# Editing a helical minibinder against a bacterial DNA methyltransferase

An arginine on one of the target's helices offers a binder both a positive charge to pair with and a long stem to pack against. It belongs to a bacterial methylated-DNA--[protein]-cysteine S-methyltransferase, a DNA repair enzyme. All structures and binding effects described here were computed, and none were measured.

Target sequence: MGNNRKLQERGRGHHTWWQKSEDKRGKGVQIDYMVVENSLGWLLVAATQQGTCSVMLGDSESDLLGELQQKFPRARITRDEQKLKSQVEILLACLAGRQPSLGSPLDEQGTPFQRRVWEELRSIPRGTTISYSELAKRIDRPKAVRAVASACARNPVAIITPCHRVVRLNGDLGGYRWGLERKRRLLAAEQA

Starting binder, 63 residues in three helices: MSEEELDELYVEAQVEMSEALEAILNNPNASEEEKADARRKLEELDRGVTPAEFAQMVAEFLQ

Co-folded model of the target and the binder:
Amino acid sequence: MGNNRKLQERGRGHHTWWQKSEDKRGKGVQIDYMVVENSLGWLLVAATQQGTCSVMLGDSESDLLGELQQKFPRARITRDEQKLKSQVEILLACLAGRQPSLGSPLDEQGTPFQRRVWEELRSIPRGTTISYSELAKRIDRPKAVRAVASACARNPVAIITPCHRVVRLNGDLGGYRWGLERKRRLLAAEQA
Amino acid sequence: MSEEELDELYVEAQVEMSEALEAILNNPNASEEEKADARRKLEELDRGVTPAEFAQMVAEFLQ
């Protein structure tokens, strides 16, 4: 426990600073979204002017819209199926195990560490998995396995940022923000 | 201090908390209540915590 005072000071400082940033999420931003039913339930895709900012899987359309609104409480959020149709078609192909090229940019909102993790996730090939500890090593942070797992759990863009491809060393699936059954089915589809 | 530097300190703090909690699990003199609390906190860290939740965890740990 030799670093208890430093730990307290670091935790307190980070909390205050980030709380102010979160209160302004989405201010002055337009977010367009589309939601569709599919074999895994419902899929929501949302984008800012900068790119795709959210891809979520869930059990109902209203729950997913609620999650989007909570994530961007100050944004103007509008359904626009014509704008998002091509991204949705690409994502539905990915659910079937295909890997079409996503031609549009991402606008992933997160800390620098989270963005490093999410970028490294995108290097994991379809049909393969790595462990959380291997992912931590790949970003030069081998001691930060739990922080890496936390960043995976905070992944804003399902499927495109393939956090479903990270598992525990013993082969257990670990966690998945959108449910372990969906994780299992995504991995199985990628083997086909 | 830059956003990256603050984020780095946060990641370092999470590593230190994890190590402290694991030390409790490996301490033969720790009570079963202390070990159960450490396991719960490690599970919270594994699922991911907000900055507010982490600050609360640190405050509770240092009591």

That arginine is the target's Arg146, initially met by binder residues Glu22, Leu42, Leu45 and Asp46. Each trial changed one binder residue in the running best, initially the starting design, and only predicted improvements were carried forward.

## Trial 1: serine 18 to proline

Ser18, in the first helix, only grazed the target's Arg146. In this binder, proline reduced predicted binding. No reliable pose emerged, probably because proline lacks a backbone NH and disrupted the helix.

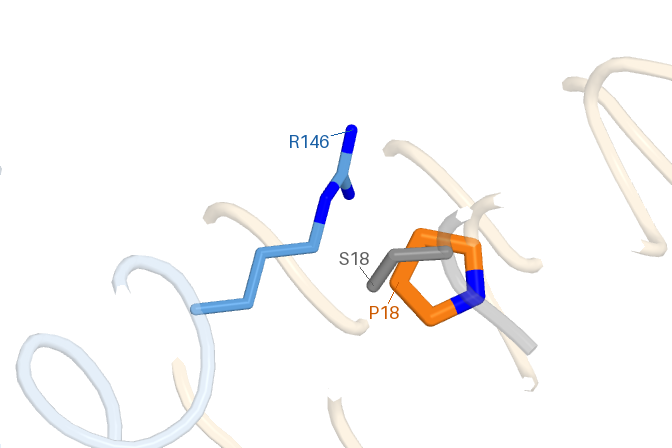
Serine 18 to proline near Arg146, with the old side chain gray, the new one orange and target residues blue. Dashes in these pictures mark polar contacts in a single prediction; the description keeps to bonds found in a majority of the models.

## Trial 2: glutamate 16 to glutamine

Glu16, in the first helix, formed a salt bridge with the target's Arg10. With glutamine in place, predicted binding was about the same as for the running best. Gln16 held no lasting contact, and packing against target residues Trp17 and His14 lessened elsewhere. The bridge was apparently dispensable.

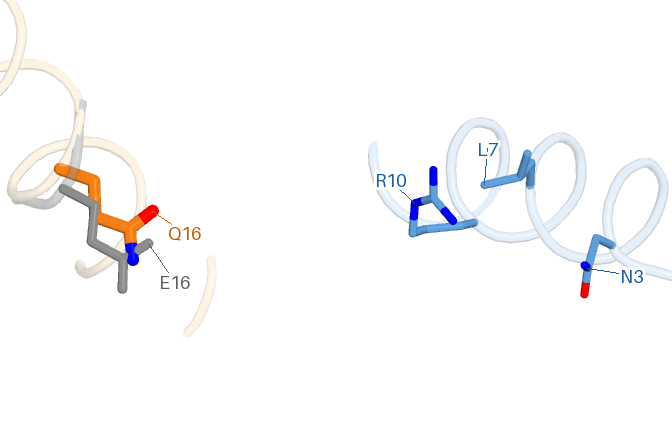
Glutamate 16 to glutamine, with target residues Asn3, Leu7 and Arg10.

## Trial 3: alanine 55 to lysine

Ala55, in the third helix, rested against the target's His15. For the lysine variant, the computed result was parity with the running best. Lys55 reached the target's Trp18 instead, while other contacts came and went, perhaps cancelling out.

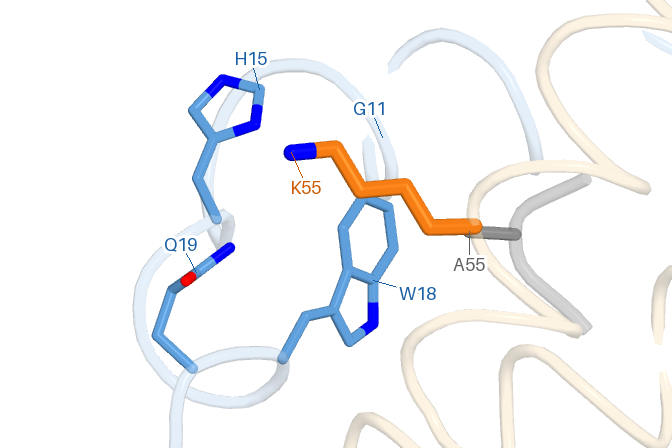
Alanine 55 to lysine, with target residues Gly11, His15, Trp18 and Gln19.

## Trial 4: aspartate 7 to valine

Asp7, in the first helix, lay against the target's Pro112 and Phe113 and hydrogen-bonded to the Phe113 backbone. The valine variant was predicted to underperform the running best. Its placement was uncertain, plausibly because valine's side chain cannot accept that hydrogen bond.

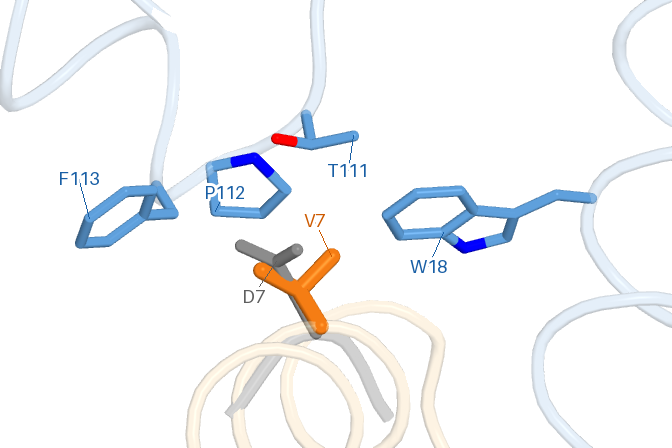
Aspartate 7 to valine, overlaid on the earlier pose, with target residues Trp18, Thr111, Pro112 and Phe113.

## Trial 5: phenylalanine 61 to tyrosine

Phe61, in the third helix, brushed the target's Asn4. Tyrosine did not appreciably alter predicted binding. Its contact was just as marginal, suggesting that the added hydroxyl found no useful partner.

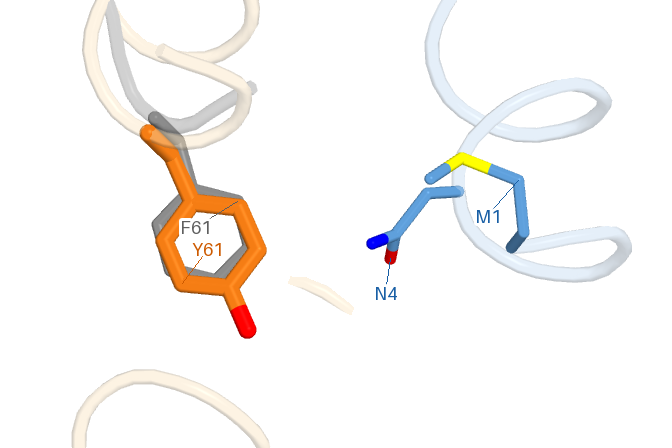
Phenylalanine 61 to tyrosine, with target residues Met1 and Asn4.

## Trial 6: glutamate 3 to leucine

Glu3, at the start of the first helix, leaned on the target's Trp17 and Pro112. With leucine there, modelled binding stayed about level. Leu3 kept both contacts, so these rings seemed to need a side chain's carbon surface more than its charge.

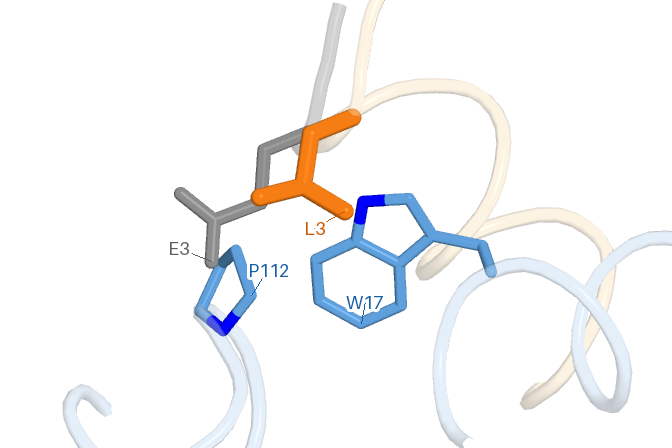
Glutamate 3 to leucine, with target residues Trp17 and Pro112.

## Trial 7: glutamate 8 to glycine

Glu8, in the first helix, made a salt bridge with Arg141 in a target loop. The computed result for glycine was a loss relative to the running best. The variant had no dependable pose. Glycine both removes the charge and tends to loosen helices, and either could have been responsible.

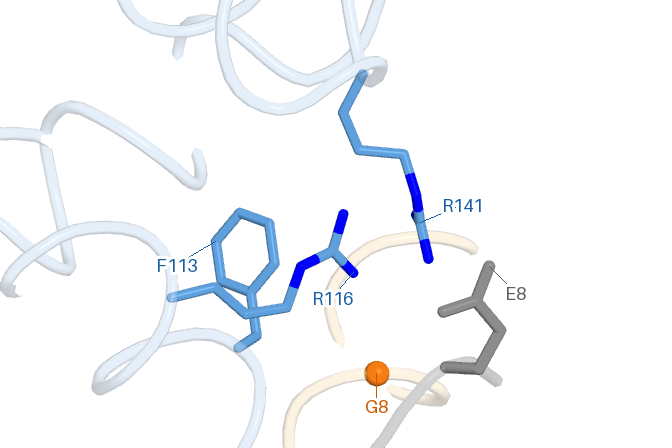
Glutamate 8 to glycine, overlaid on the earlier pose, with target residues Phe113, Arg116 and Arg141.

## Trial 8: glutamate 12 to glutamine

Glu12, one helical turn further along, skimmed the target's Arg10. The glutamine variant was predicted to match the running best. Gln12 lightly touched the target's Arg141 instead, and neither contact appeared to matter much.

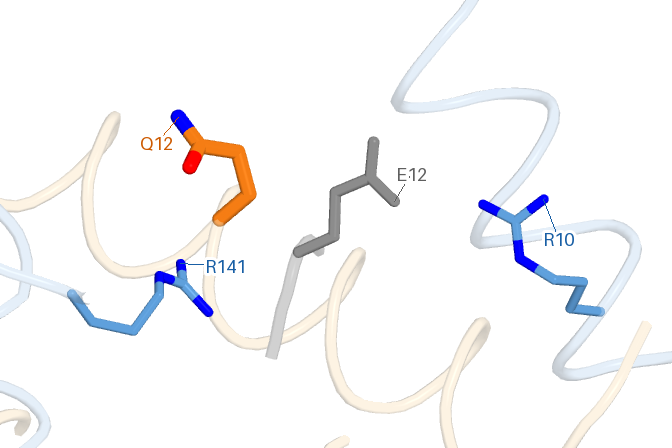
Glutamate 12 to glutamine, with target residues Arg10 and Arg141.

## Trial 9: leucine 9 to alanine

Leu9, also in the first helix, made a glancing contact with the target's Arg10. Alanine left predicted binding essentially unchanged. The faint contact persisted, suggesting that leucine's bulk contributed little. Elsewhere, binder Val49 gained a backbone hydrogen bond to target Ser150, while binder Asp46 stopped packing against target Arg146.

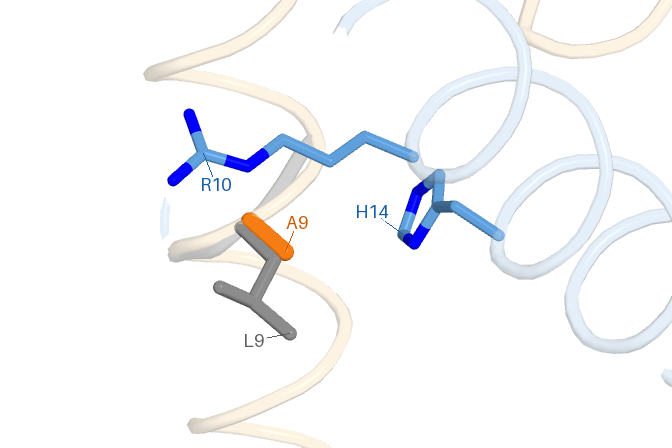
Leucine 9 to alanine, with target residues Arg10 and His14.

## Trial 10: aspartate 7 to alanine

This edit returned to Asp7, with its packing and hydrogen bond at the target's Pro112 and Phe113. With alanine in place, predicted binding was weaker than for the running best. As with valine, no trustworthy pose resulted. Alanine is small and suits helices, so the missing carboxylate was a likelier common cause than crowding or helix strain.

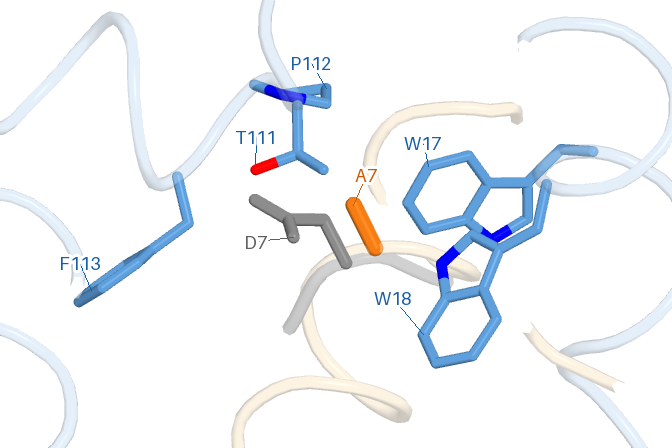
Aspartate 7 to alanine, with target residues Trp17, Trp18, Thr111, Pro112 and Phe113.

## Trial 11: leucine 62 to isoleucine

Leu62, at the end of the third helix, sat against the target's Asn4 and Gln8. For isoleucine, the computed result was a tie with the running best. Ile62 retained both contacts, so the branching pattern seemed unimportant.

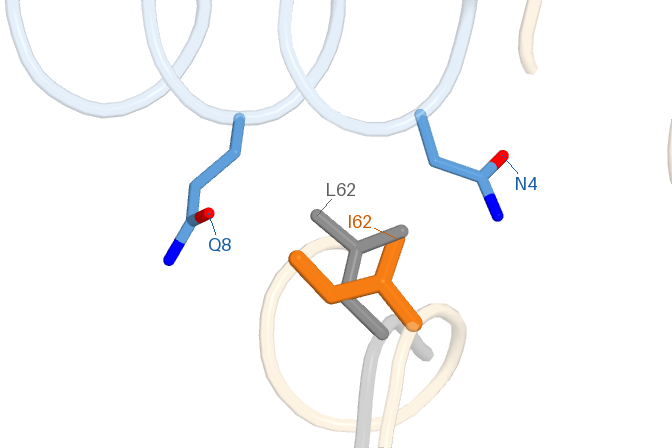
Leucine 62 to isoleucine, with target residues Asn4 and Gln8.

## Trial 12: isoleucine 24 to methionine

Ile24, late in the first helix, had no persistent target contact. The methionine variant was predicted to perform much like the running best. Met24 found no regular partner either, consistent with a position outside the interface.

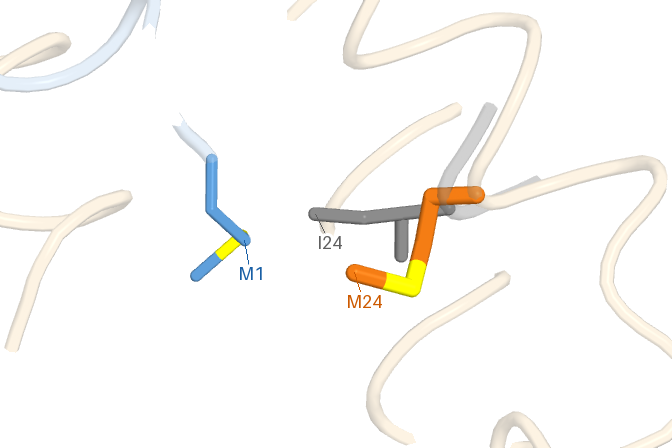
Isoleucine 24 to methionine, with the target's Met1.

## Trial 13: serine 18 to aspartate

Ser18, which scarcely reached the target's Arg146, was edited again. This time the substitution boosted predicted binding, and the variant became the running best. Asp18 packed against Arg146 and formed a salt bridge with it. The guanidinium group can engage several oxygens at once, which probably let it use another acid alongside the binder's Glu22 and Asp46.

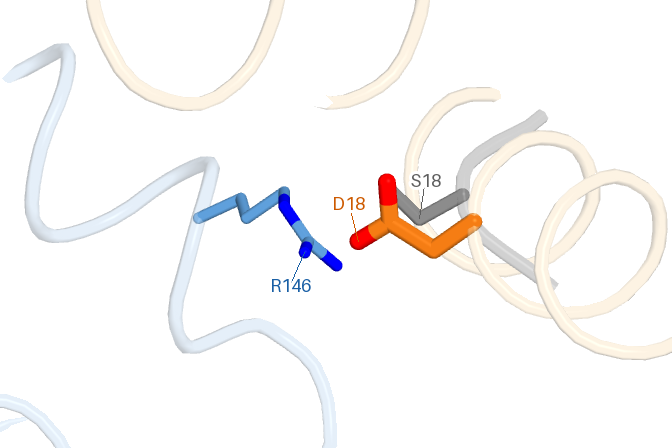
Serine 18 to aspartate, with the target's Arg146.

## Trial 14: glutamate 22 to arginine

Glu22, one turn beyond Asp18, also formed a salt bridge with the target's Arg146. With arginine in place, predicted binding was far weaker than for the running best. No convincing pose remained. The edit likely replaced attraction with repulsion between two bulky positive side chains.

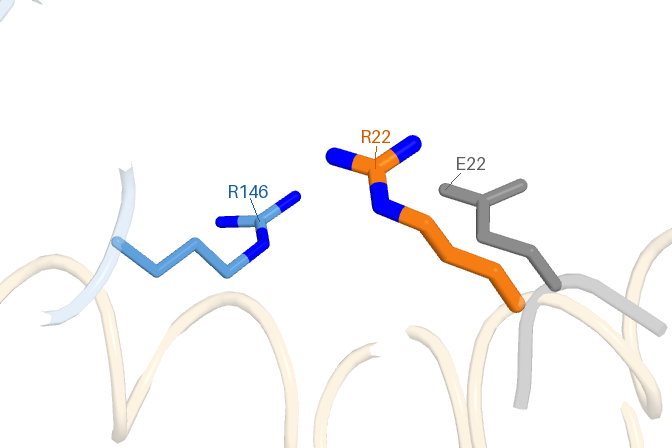
Glutamate 22 to arginine, with the target's Arg146.

## Trial 15: leucine 62 to threonine

Leu62 covered the target's Asn4 and Gln8. For threonine, the modelled outcome was roughly equal to the running best. The shorter Thr62 kept only the Asn4 contact. Taken with the isoleucine result, this suggested a tolerant edge of the interface.

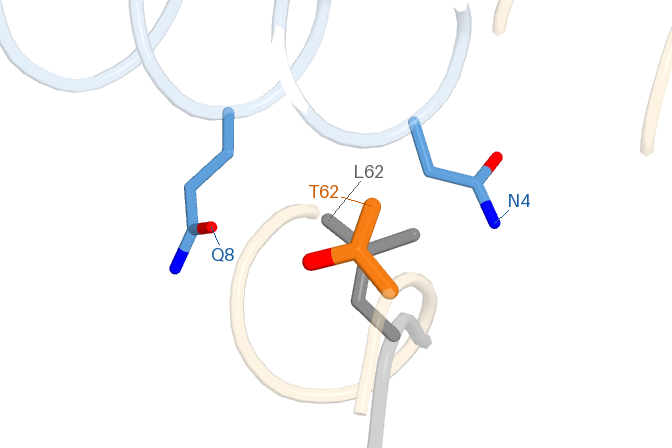
Leucine 62 to threonine, with target residues Asn4 and Gln8.

## Trial 16: leucine 45 to methionine

Leu45, in the second helix, by now made only slight contact with the target's Arg146. The methionine variant was predicted to outperform the running best and replaced it, retaining Asp18. Met45 packed against Arg146, perhaps because its longer, unbranched chain could follow the arginine's stem more closely.

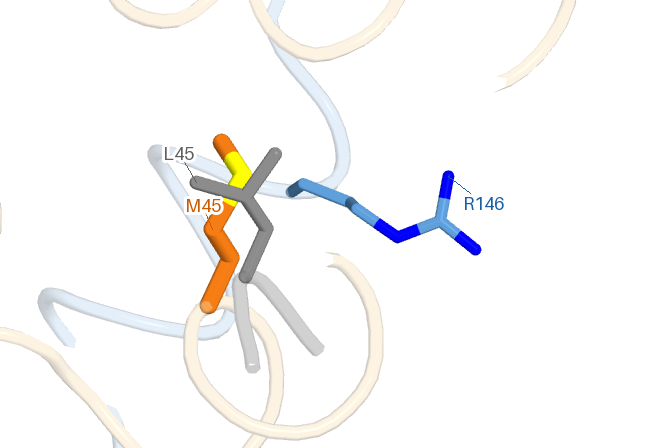
Leucine 45 to methionine, with the target's Arg146.

## Trial 17: glutamine 14 to methionine

Gln14, midway along the first helix, pressed against the target's Ala147. Methionine greatly boosted predicted binding and was carried forward with Asp18 and Met45. Met14 touched the same alanine, while binder Asp7 lost its packing against target Phe113, so the contacts alone did not explain the gain. Possibly a nonpolar side chain suited alanine's methyl group better than an amide, which is costly to bury without hydrogen-bond partners.

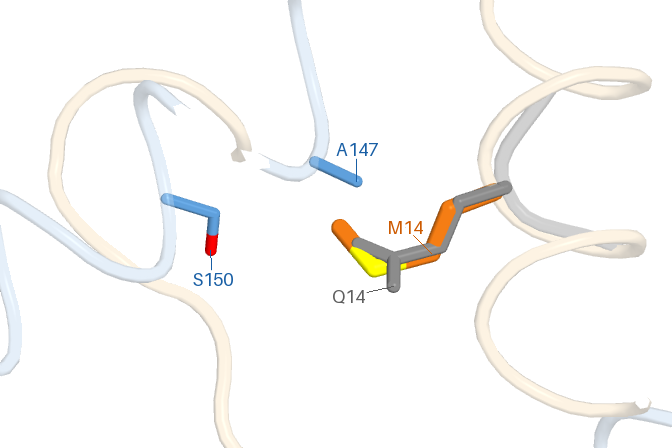
Glutamine 14 to methionine, with target residues Ala147 and Ser150.

## Trial 18: leucine 25 to valine

Leu25, near the end of the first helix, did not consistently touch the target. With valine in place, predicted binding was about the same as for the running best. Val25 likewise stayed clear, which probably explained the indifference.

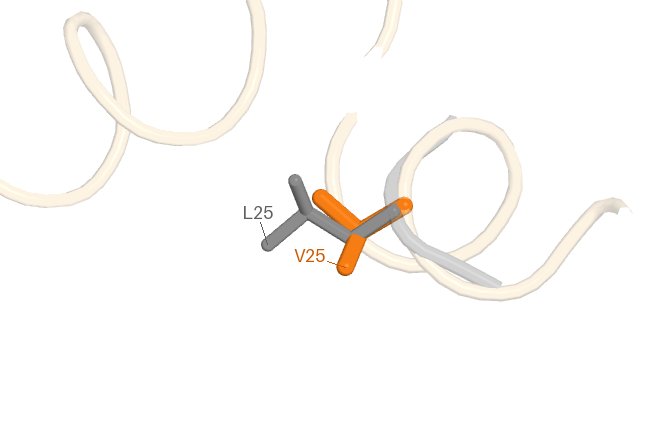
Leucine 25 to valine, with no target residue close enough to draw.

## What this target wants from a binder

The best design combined serine 18 to aspartate, leucine 45 to methionine and glutamine 14 to methionine. It had a confidently modelled interface and far better predicted binding than the starting design.

Final sequence: MSEEELDELYVEAMVEMDEALEAILNNPNASEEEKADARRKLEEMDRGVTPAEFAQMVAEFLQ

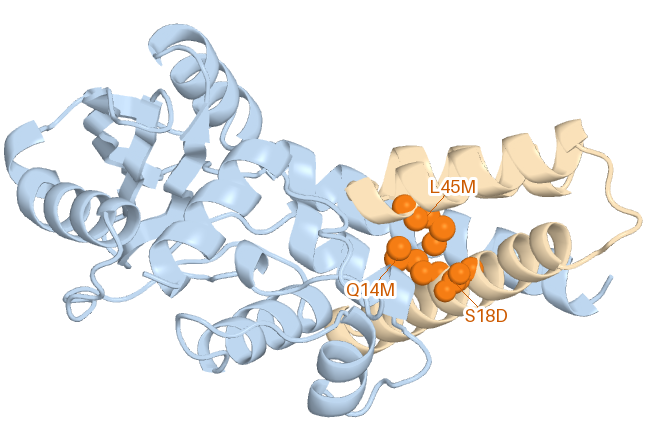
The final complex, with the target pale blue, the binder pale orange and the changed side chains as orange spheres.

The predictions favored surrounding the target's Arg146 with acids at binder positions 18, 22 and 46, plus nonpolar packing from Leu42 and Met45. Beside the target's Ala147, they strongly preferred methionine to glutamine at position 14. They also favored keeping binder Asp7, which in the final model hydrogen-bonded to the target's Thr111 and the Phe113 backbone. Binder Val11, Val15, Pro51 and Val58 supplied further packing, although these and positions 42 and 46 were never varied.

Binder positions 3, 9, 12, 16, 24, 25, 55, 61 and 62 tolerated the substitutions tried, with no clear predicted gain. The predictions argued against proline at 18, glycine at 8, valine or alanine at 7 and, most strongly, a positively charged arginine at 22, facing the target's Arg146.